Engineer: The target is the bacterial CRISPR-associated endoribonuclease Cas2: MYYVVTYDICTDTKPGQKRLRRIAQICVNHGQRVQKSVFECKLDDTQYIQLVAQLRDTIRPDEDSVRIYRVQDFSRKTLVSLGREVGIDFDAPWIV
The starting minibinder is: GSSKNLTINYAFYYLDDGDHLLSAEVYESKDNYKSYLITRKKDYLILFDKDEGKEYIVKNIKELRKYIPEDYYELIKKVAIEYNMDPGDNV

Predicted starting complex, target first:
């Protein structure tokens, strides 16, 4: 089954920055990053339950949001960047 | 000038129930961007502002401008029109 996972983690604090890194790693373990905070995950029922449990155990519901959408397909034809090219690499770590 | 060079990175999906989902990230720079989710329902759109954590129900693409800065809205509108995000086209 095809899922789109999107999140916004509050990083105003060091604990929030740690949650962001862990959420991103959980998502990388289950799928591919297509936007900074958006992952495409193809999961069976067991993997879906595991993903939800790991995300729930990590987020702070009063500060963070996570949404999971069940979609029909990950059509690559629908991923287009418009505007001037900014050269953003969603898979590479940003240098700090 | 106060003009900004904005870019949009987006992904479009058909939800399992046949609704449309548009995920948009609008960048002012590499580290400065805003994220929106727009879900087309039968008769309305749901706009989720990810950064605020708030949802808005609006009638159509035009009304998104109530909740999105004008420059960002113009980019999002172009994509939303291309992918038929306006509700009410049910002929």
């Amino acid at each position: 089954m095809y899922y789109v996972v999107t999140y916004d983690i509050c990083t105003d604090t060091k604990p929030g920055q740690k949650r962001l890194r862990r959420i991103a790693q959980i998502c990388v373990n289950h799928g591919q990053r297509v936007q900074k905070s958006v992952f495409e995950c193809k999961l069976d029922d067991t993997q879906y339950i595991q993903l939800v449990a790991q995300l729930r155990d990590t987020i702070r519901p009063d500060e963070d949001s996570v949404r999971i959408y069940r979609v029909q397909d990950f059509s690559r034809k629908t991923l287009v960047s418009l505007g001037r090219e900014v050269g953003i690499d969603f898979d590479a770590p940003w240098i700090v | 000038g106060s003009s900004k060079n904005l870019t949009i990175n987006y992904a479009f999906y058909y939800l399992d129930d046949g609704d449309h989902l548009l995920s948009a990230e609008v960048y002012e720079s590499k580290d400065n961007y805003k994220s929106y989710l727009i879900t087309r329902k039968k008769d309305y759109l749901i706009l989720f502002d990810k950064d605020e954590g708030k949802e808005y129900i609006v009638k159509n693409i035009k009304e998104l401008r109530k909740y999105i800065p004008e420059d960002y809205y113009e980019l999002i509108k172009k994509v939303a029109i291309e992918y038929n995000m306006d509700p009410g086209d049910n002929v």

Analyst: Every structure and binding outcome here is predicted rather than measured.

Engineer: What happens on mutating the binder's tyrosine 27 to lysine and tyrosine 33 to aspartate?

Analyst: The pair is predicted to be neutral. Asp33 forms a salt bridge with target Lys36, but Lys27 gives up tyrosine's contacts with target Lys36 and Ile88. Charge pairing may offset lost packing. The start remains the running best.

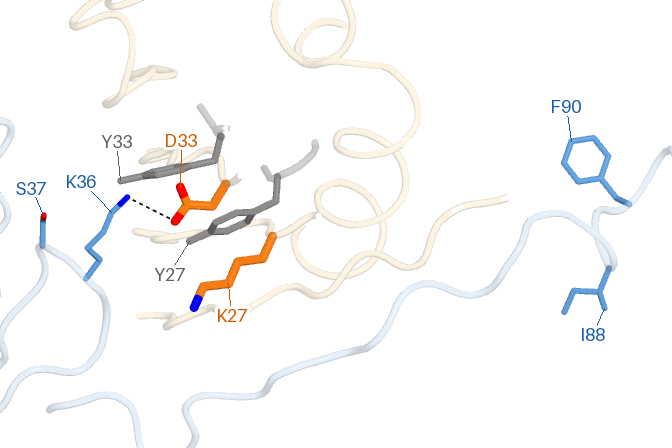
Tyrosine 27 to lysine and tyrosine 33 to aspartate near target Lys36, with old side chains gray, new ones orange and target residues blue. In every panel, a dashed line is a polar contact in that particular model; the description keeps to bonds found in a majority of the models.

Engineer: And alanine 24 to serine, with glutamate 55 to asparagine?

Analyst: The modelled interface holds steady. Either residue at 24 only grazes target Gln35. Asn55 trades a salt bridge to target Arg67 for a hydrogen bond, suggesting an uncharged polar partner can serve.

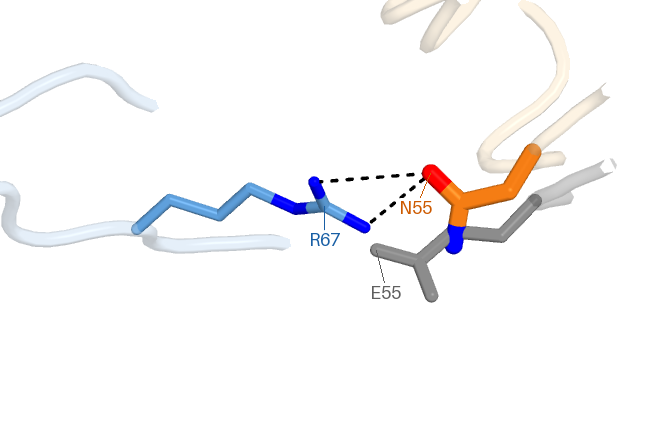
Glutamate 55 to asparagine beside target Arg67.

Engineer: Phenylalanine 12 to leucine and glutamate 25 to aspartate?

Analyst: This too is predicted to be neutral. Leu12 gains a backbone hydrogen bond to target Ser75, while the shorter Asp25 loses those to the backbone of target Lys36 and Ser37. The effects may cancel.

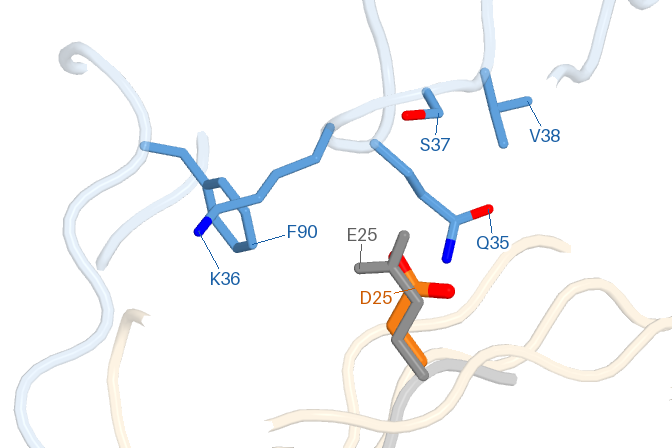
Glutamate 25 to aspartate near target Gln35, Lys36 and Ser37.

Engineer: What about leucine 15 to valine and serine 23 to proline?

Analyst: The modelled interface deteriorates sharply, leaving no reliable placement. In the running best, Leu15 lies against target Tyr69 and Ser23 hydrogen-bonds to target Gln35. Valine's shorter reach or proline's distortion of a strand could be responsible.

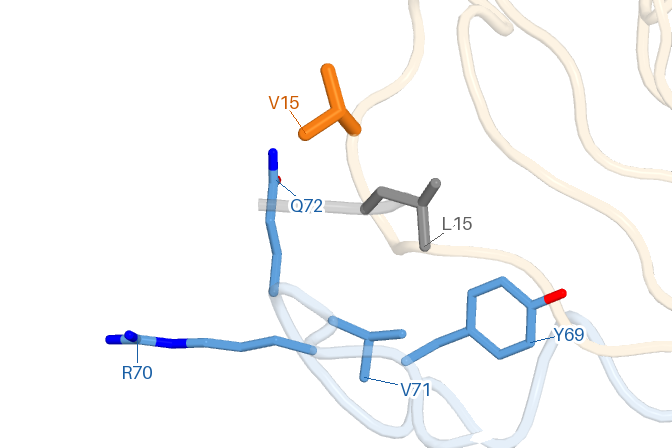
Leucine 15 to valine, overlaid on the earlier pose near target Tyr69.

Engineer: Serine 23 to aspartate, with aspartate 31 to glutamate?

Analyst: That is predicted to be deleterious. Asp23 keeps the backbone hydrogen bond to target Gln35 but loses the side-chain one, and binder Asn9 also lets go of Gln35. Glu31 has no lasting contact. A charge at 23 may fit poorly.

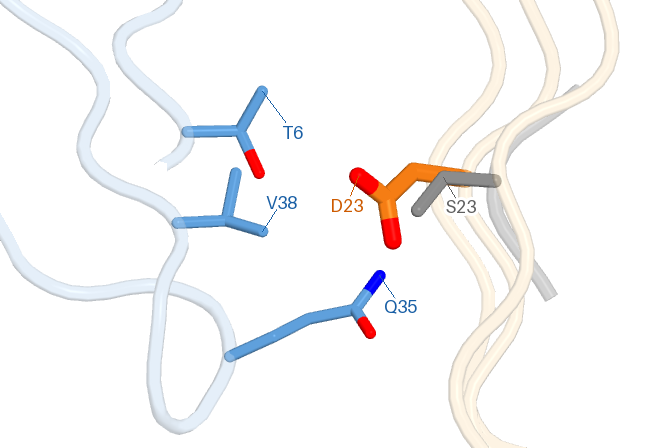
Serine 23 to aspartate near target Gln35 and Val38.

Engineer: Leucine 21 to glycine and glutamate 25 to aspartate?

Analyst: The prediction is strongly deleterious, with no dependable binding arrangement. Since Asp25 is tolerated in an earlier pairing, suspicion falls on glycine, which removes a side chain resting on target Tyr69 and may loosen the binder's strand.

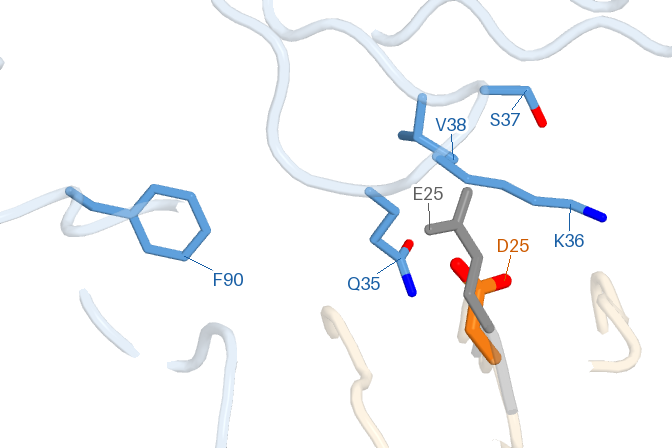
Glutamate 25 to aspartate beside target Lys36 and Ser37.

Engineer: How about tyrosine 13 to lysine and lysine 30 to serine?

Analyst: The modelled interface deteriorates greatly, and the binder's position becomes uncertain. Tyr13 ordinarily covers target Val4 and Val71 and hydrogen-bonds to Glu40, whereas Lys30 contacts target Lys36 through its backbone. Lysine probably substitutes poorly for the ring, despite the nearby acid.

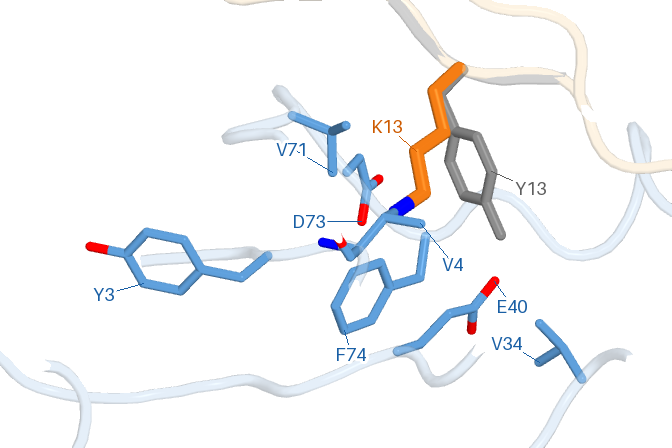
Tyrosine 13 to lysine, overlaid on the earlier pose near target Val4, Glu40 and Val71.

Engineer: Tyrosine 14 to serine, leucine 15 to tryptophan and tyrosine 33 to tryptophan?

Analyst: Together they are predicted to be highly deleterious, and no trustworthy complex emerges. The original residues meet target Gln72, Tyr69 and Lys36, respectively. Tryptophan might crowd leucine's space, but the causes cannot be separated.

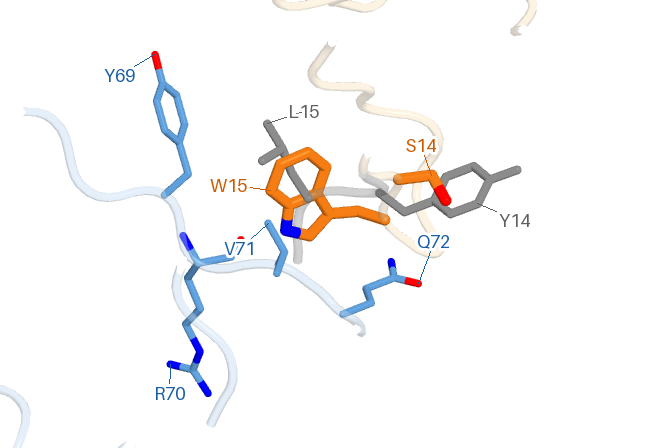
Leucine 15 to tryptophan and tyrosine 14 to serine, overlaid on the earlier pose near target Tyr69 and Gln72.

Engineer: Phenylalanine 12 to tyrosine, tyrosine 14 to proline and leucine 37 to aspartate?

Analyst: The modelled interface deteriorates. Tyr12 merely brushes target Ser75, and Pro14 preserves the contacts with target Gln72. Asp37 hydrogen-bonds to target Tyr69 but leaves Thr6, and burying a charge in place of leucine may be costly.

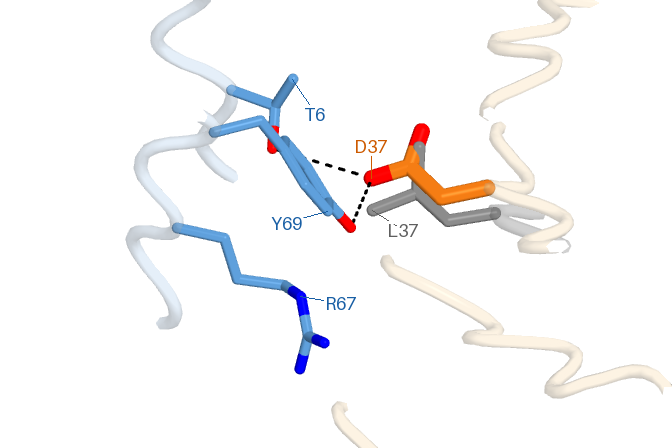
Leucine 37 to aspartate near target Thr6 and Tyr69.

Engineer: Alanine 11 to asparagine and serine 23 to alanine?

Analyst: The modelled interface improves, and this variant becomes the running best. Where Ala11 hardly reaches the target, Asn11 meets its Val34 and Ser75 and hydrogen-bonds to Gln35. Ala23 keeps only its backbone bond to target Gln35, so the new amide may take over serine's role.

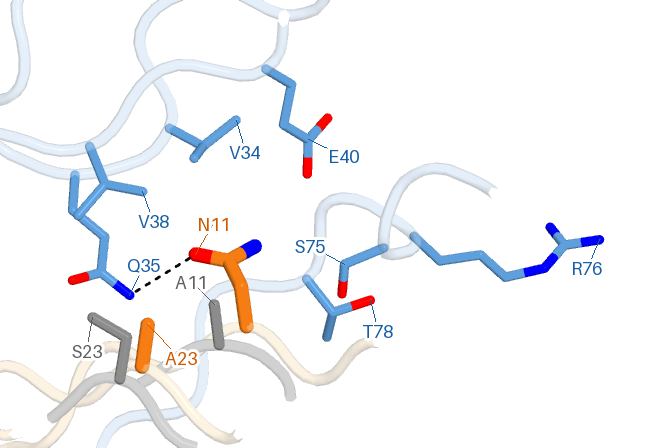
Alanine 11 to asparagine and serine 23 to alanine near target Val34, Gln35 and Ser75.

Engineer: From there, aspartate 16 to threonine and glutamate 55 to aspartate?

Analyst: The predicted effect is neutral, so neither is kept. Thr16 loses the salt bridge to target Arg70 but retains backbone pairing and adds contacts with Val71 and Gln72, perhaps compensating. Asp55 still pairs with target Arg67.

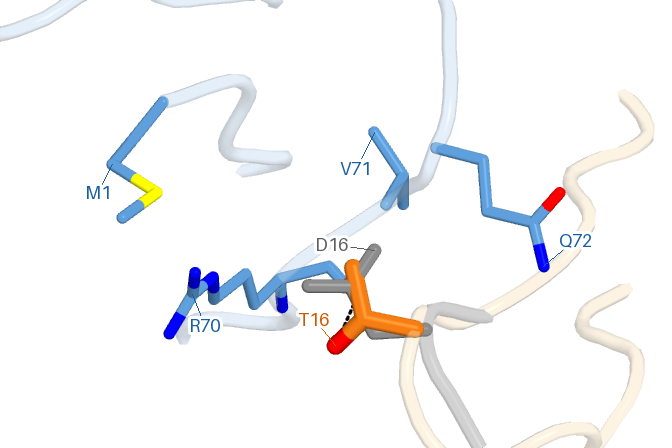
Aspartate 16 to threonine near target Arg70, Val71 and Gln72.

Engineer: Tyrosine 13 to phenylalanine and tyrosine 27 to phenylalanine?

Analyst: Removing both hydroxyls is predicted to be deleterious. Phe27 settles against target Lys36, but Phe13 loses the hydrogen bond to target Glu40 and contact with Phe74. That suggests the site favors a polar tip on the ring.

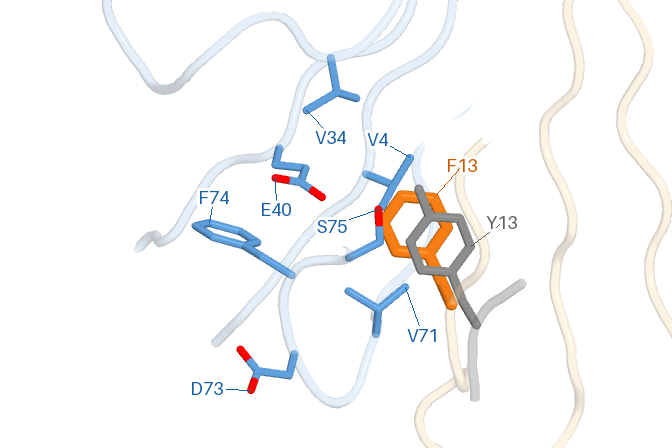
Tyrosine 13 to phenylalanine near target Glu40 and Phe74.

Engineer: Alanine 23 to proline, with glutamate 55 to lysine?

Analyst: The modelled interface deteriorates severely, with no credible docking. Proline lacks an amide hydrogen and may disrupt the backbone bond to target Gln35, while Lys55 would put a positive charge beside target Arg67. Either could contribute.

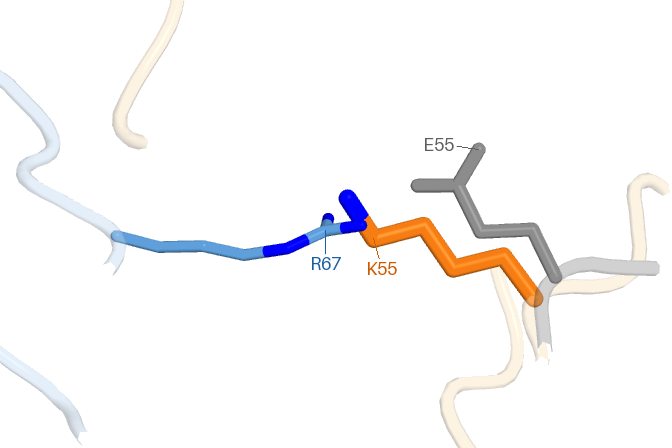
Glutamate 55 to lysine, overlaid on the earlier pose beside target Arg67.

Engineer: Leucine 6 to methionine and alanine 24 to valine?

Analyst: These mutations are predicted to be beneficial, and both join the running best. The contacts do not explain why: Met6 loses leucine's faint touch on target Leu82, and Val24, like alanine, only skims target Gln35.

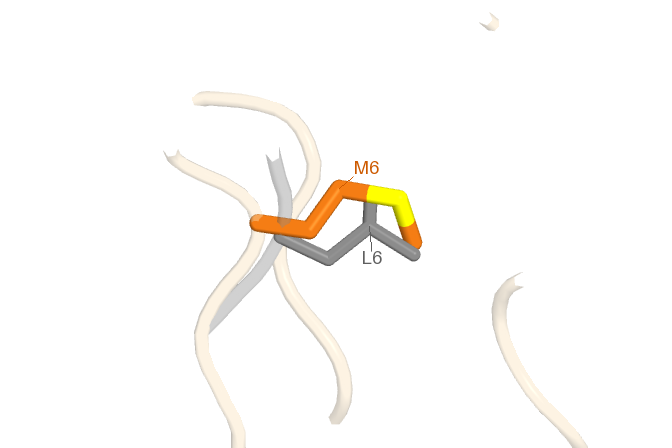
Leucine 6 to methionine, with the old binder overlaid on the new pose and no target residue close enough to draw.

Engineer: Leucine 15 to valine and glutamate 25 to glycine?

Analyst: The variant is predicted to be strongly deleterious and cannot be placed reliably. Glycine removes the side chain that hydrogen-bonds to target Lys36 and Ser37, and valine may fall short of target Tyr69. Val15 again accompanies a large setback, though never alone.

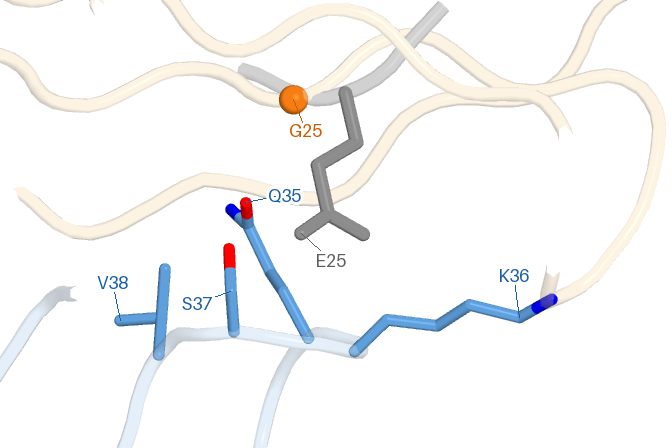
Glutamate 25 to glycine, overlaid on the earlier pose near target Lys36 and Ser37.

Engineer: Tyrosine 14 to leucine, tyrosine 33 to tryptophan and aspartate 51 to glutamate?

Analyst: The modelled interface improves, and all three carry forward. Leu14 maintains backbone pairing with target Gln72, the broader Trp33 reaches target Ser37 as well as Lys36, and Glu51 only grazes target Asp8, which Asp51 sits close to. Added packing and eased repulsion may both help.

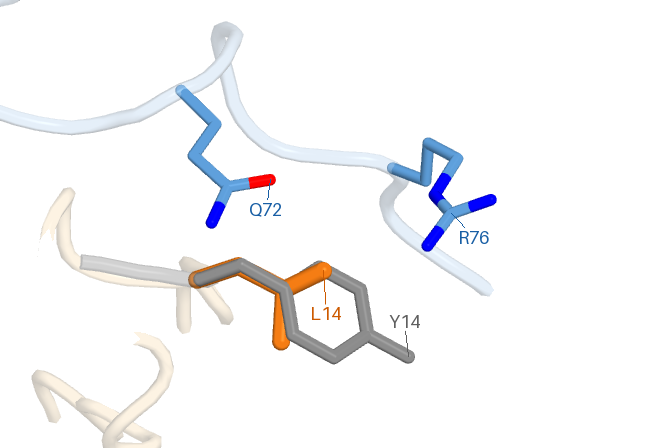
Tyrosine 14 to leucine near target Gln72 and Arg76.

Engineer: Isoleucine 8 to valine and phenylalanine 48 to methionine?

Analyst: Here the modelled interface deteriorates sharply. Val8 gains backbone pairing with target Val80 and Met48 still meets target Arg67, while contacts with target Tyr7, Gln35 and Lys77 are lost elsewhere. A flat ring may support arginine better, but the contacts hardly explain so large a drop.

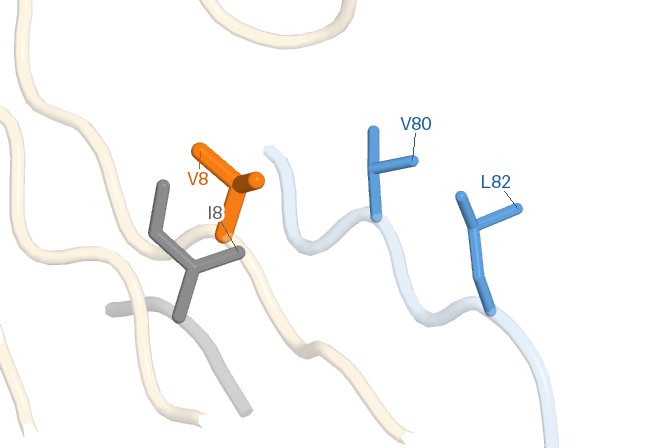
Isoleucine 8 to valine near target Val80 and Leu82.

Engineer: Asparagine 11 to arginine and leucine 75 to phenylalanine?

Analyst: They are predicted to be highly deleterious, despite added contacts. Arg11 forms a salt bridge with target Glu40, and Phe75 newly reaches target Val80 and Leu82. Asparagine's hydrogen bond to target Gln35 disappears, however, and the added bulk may strain the fit.

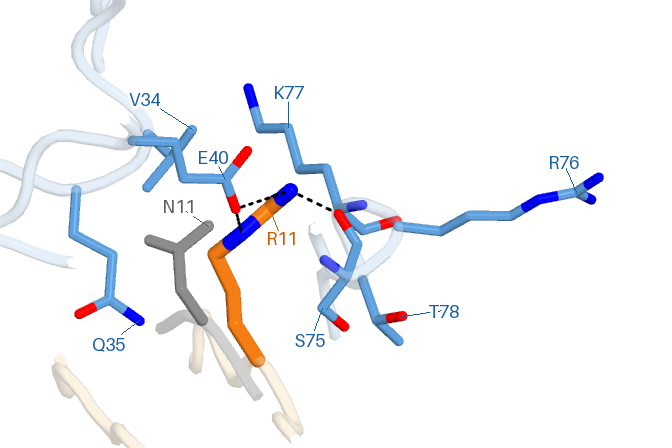
Asparagine 11 to arginine near target Gln35, Glu40 and Ser75.

Engineer: Tryptophan 33 to glutamine and leucine 37 to valine?

Analyst: The modelled interface deteriorates. Gln33 exchanges packing against target Lys36 and Ser37 for a hydrogen bond to Lys36, while Val37 keeps target Tyr69 but loses Thr6. The smaller side chains probably cover this surface less well.

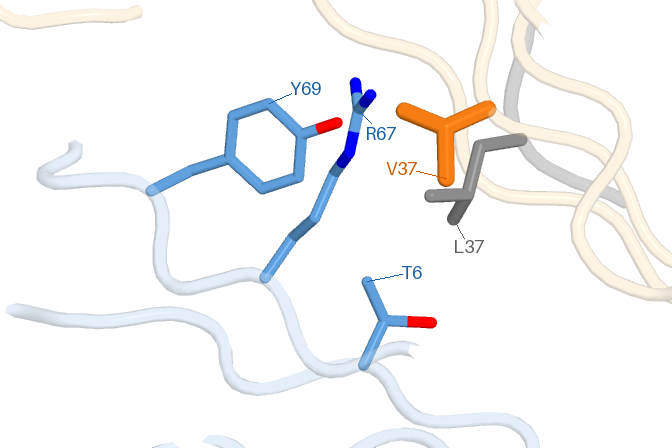
Leucine 37 to valine near target Thr6 and Tyr69.

Engineer: Which design is best overall?

Analyst: The one combining leucine 6 to methionine, alanine 11 to asparagine, tyrosine 14 to leucine, serine 23 to alanine, alanine 24 to valine, tyrosine 33 to tryptophan and aspartate 51 to glutamate. Its interface is confidently modelled and improves greatly on the start.
Its sequence is: GSSKNMTINYNFYLLDDGDHLLAVEVYESKDNWKSYLITRKKDYLILFDKEEGKEYIVKNIKELRKYIPEDYYELIKKVAIEYNMDPGDNV

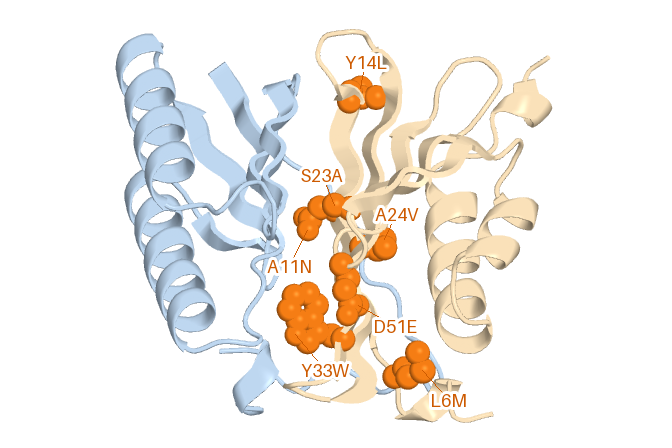
The final complex, with the target pale blue, the binder pale orange and side chains that differ from the start as orange spheres.

Engineer: What does this target want from a binder?

Analyst: The predictions favor backbone pairing from binder positions 14 and 16 to target Gln72 and Arg70, with Tyr13 covering target Val4 and Val71 and offering its hydroxyl to Glu40. They favor leucines at 15, 21 and 37 around target Tyr69, and a compact amide at 11 with a small residue at 23 beside target Gln35. Target Lys36 and Ser37 appear to suit an acid at binder position 25 and a broad ring at 33, while target Arg67 suits binder Phe48 and an acid or amide at 55.

Because the mutations come in groups, individual preferences are inferences. Still, the predictions argue against proline or aspartate at binder position 23, glycine at 21 or 25, positive charges at 11, 13 or 55, and resizing those leucines. Extra contacts alone do not ensure a better modelled interface.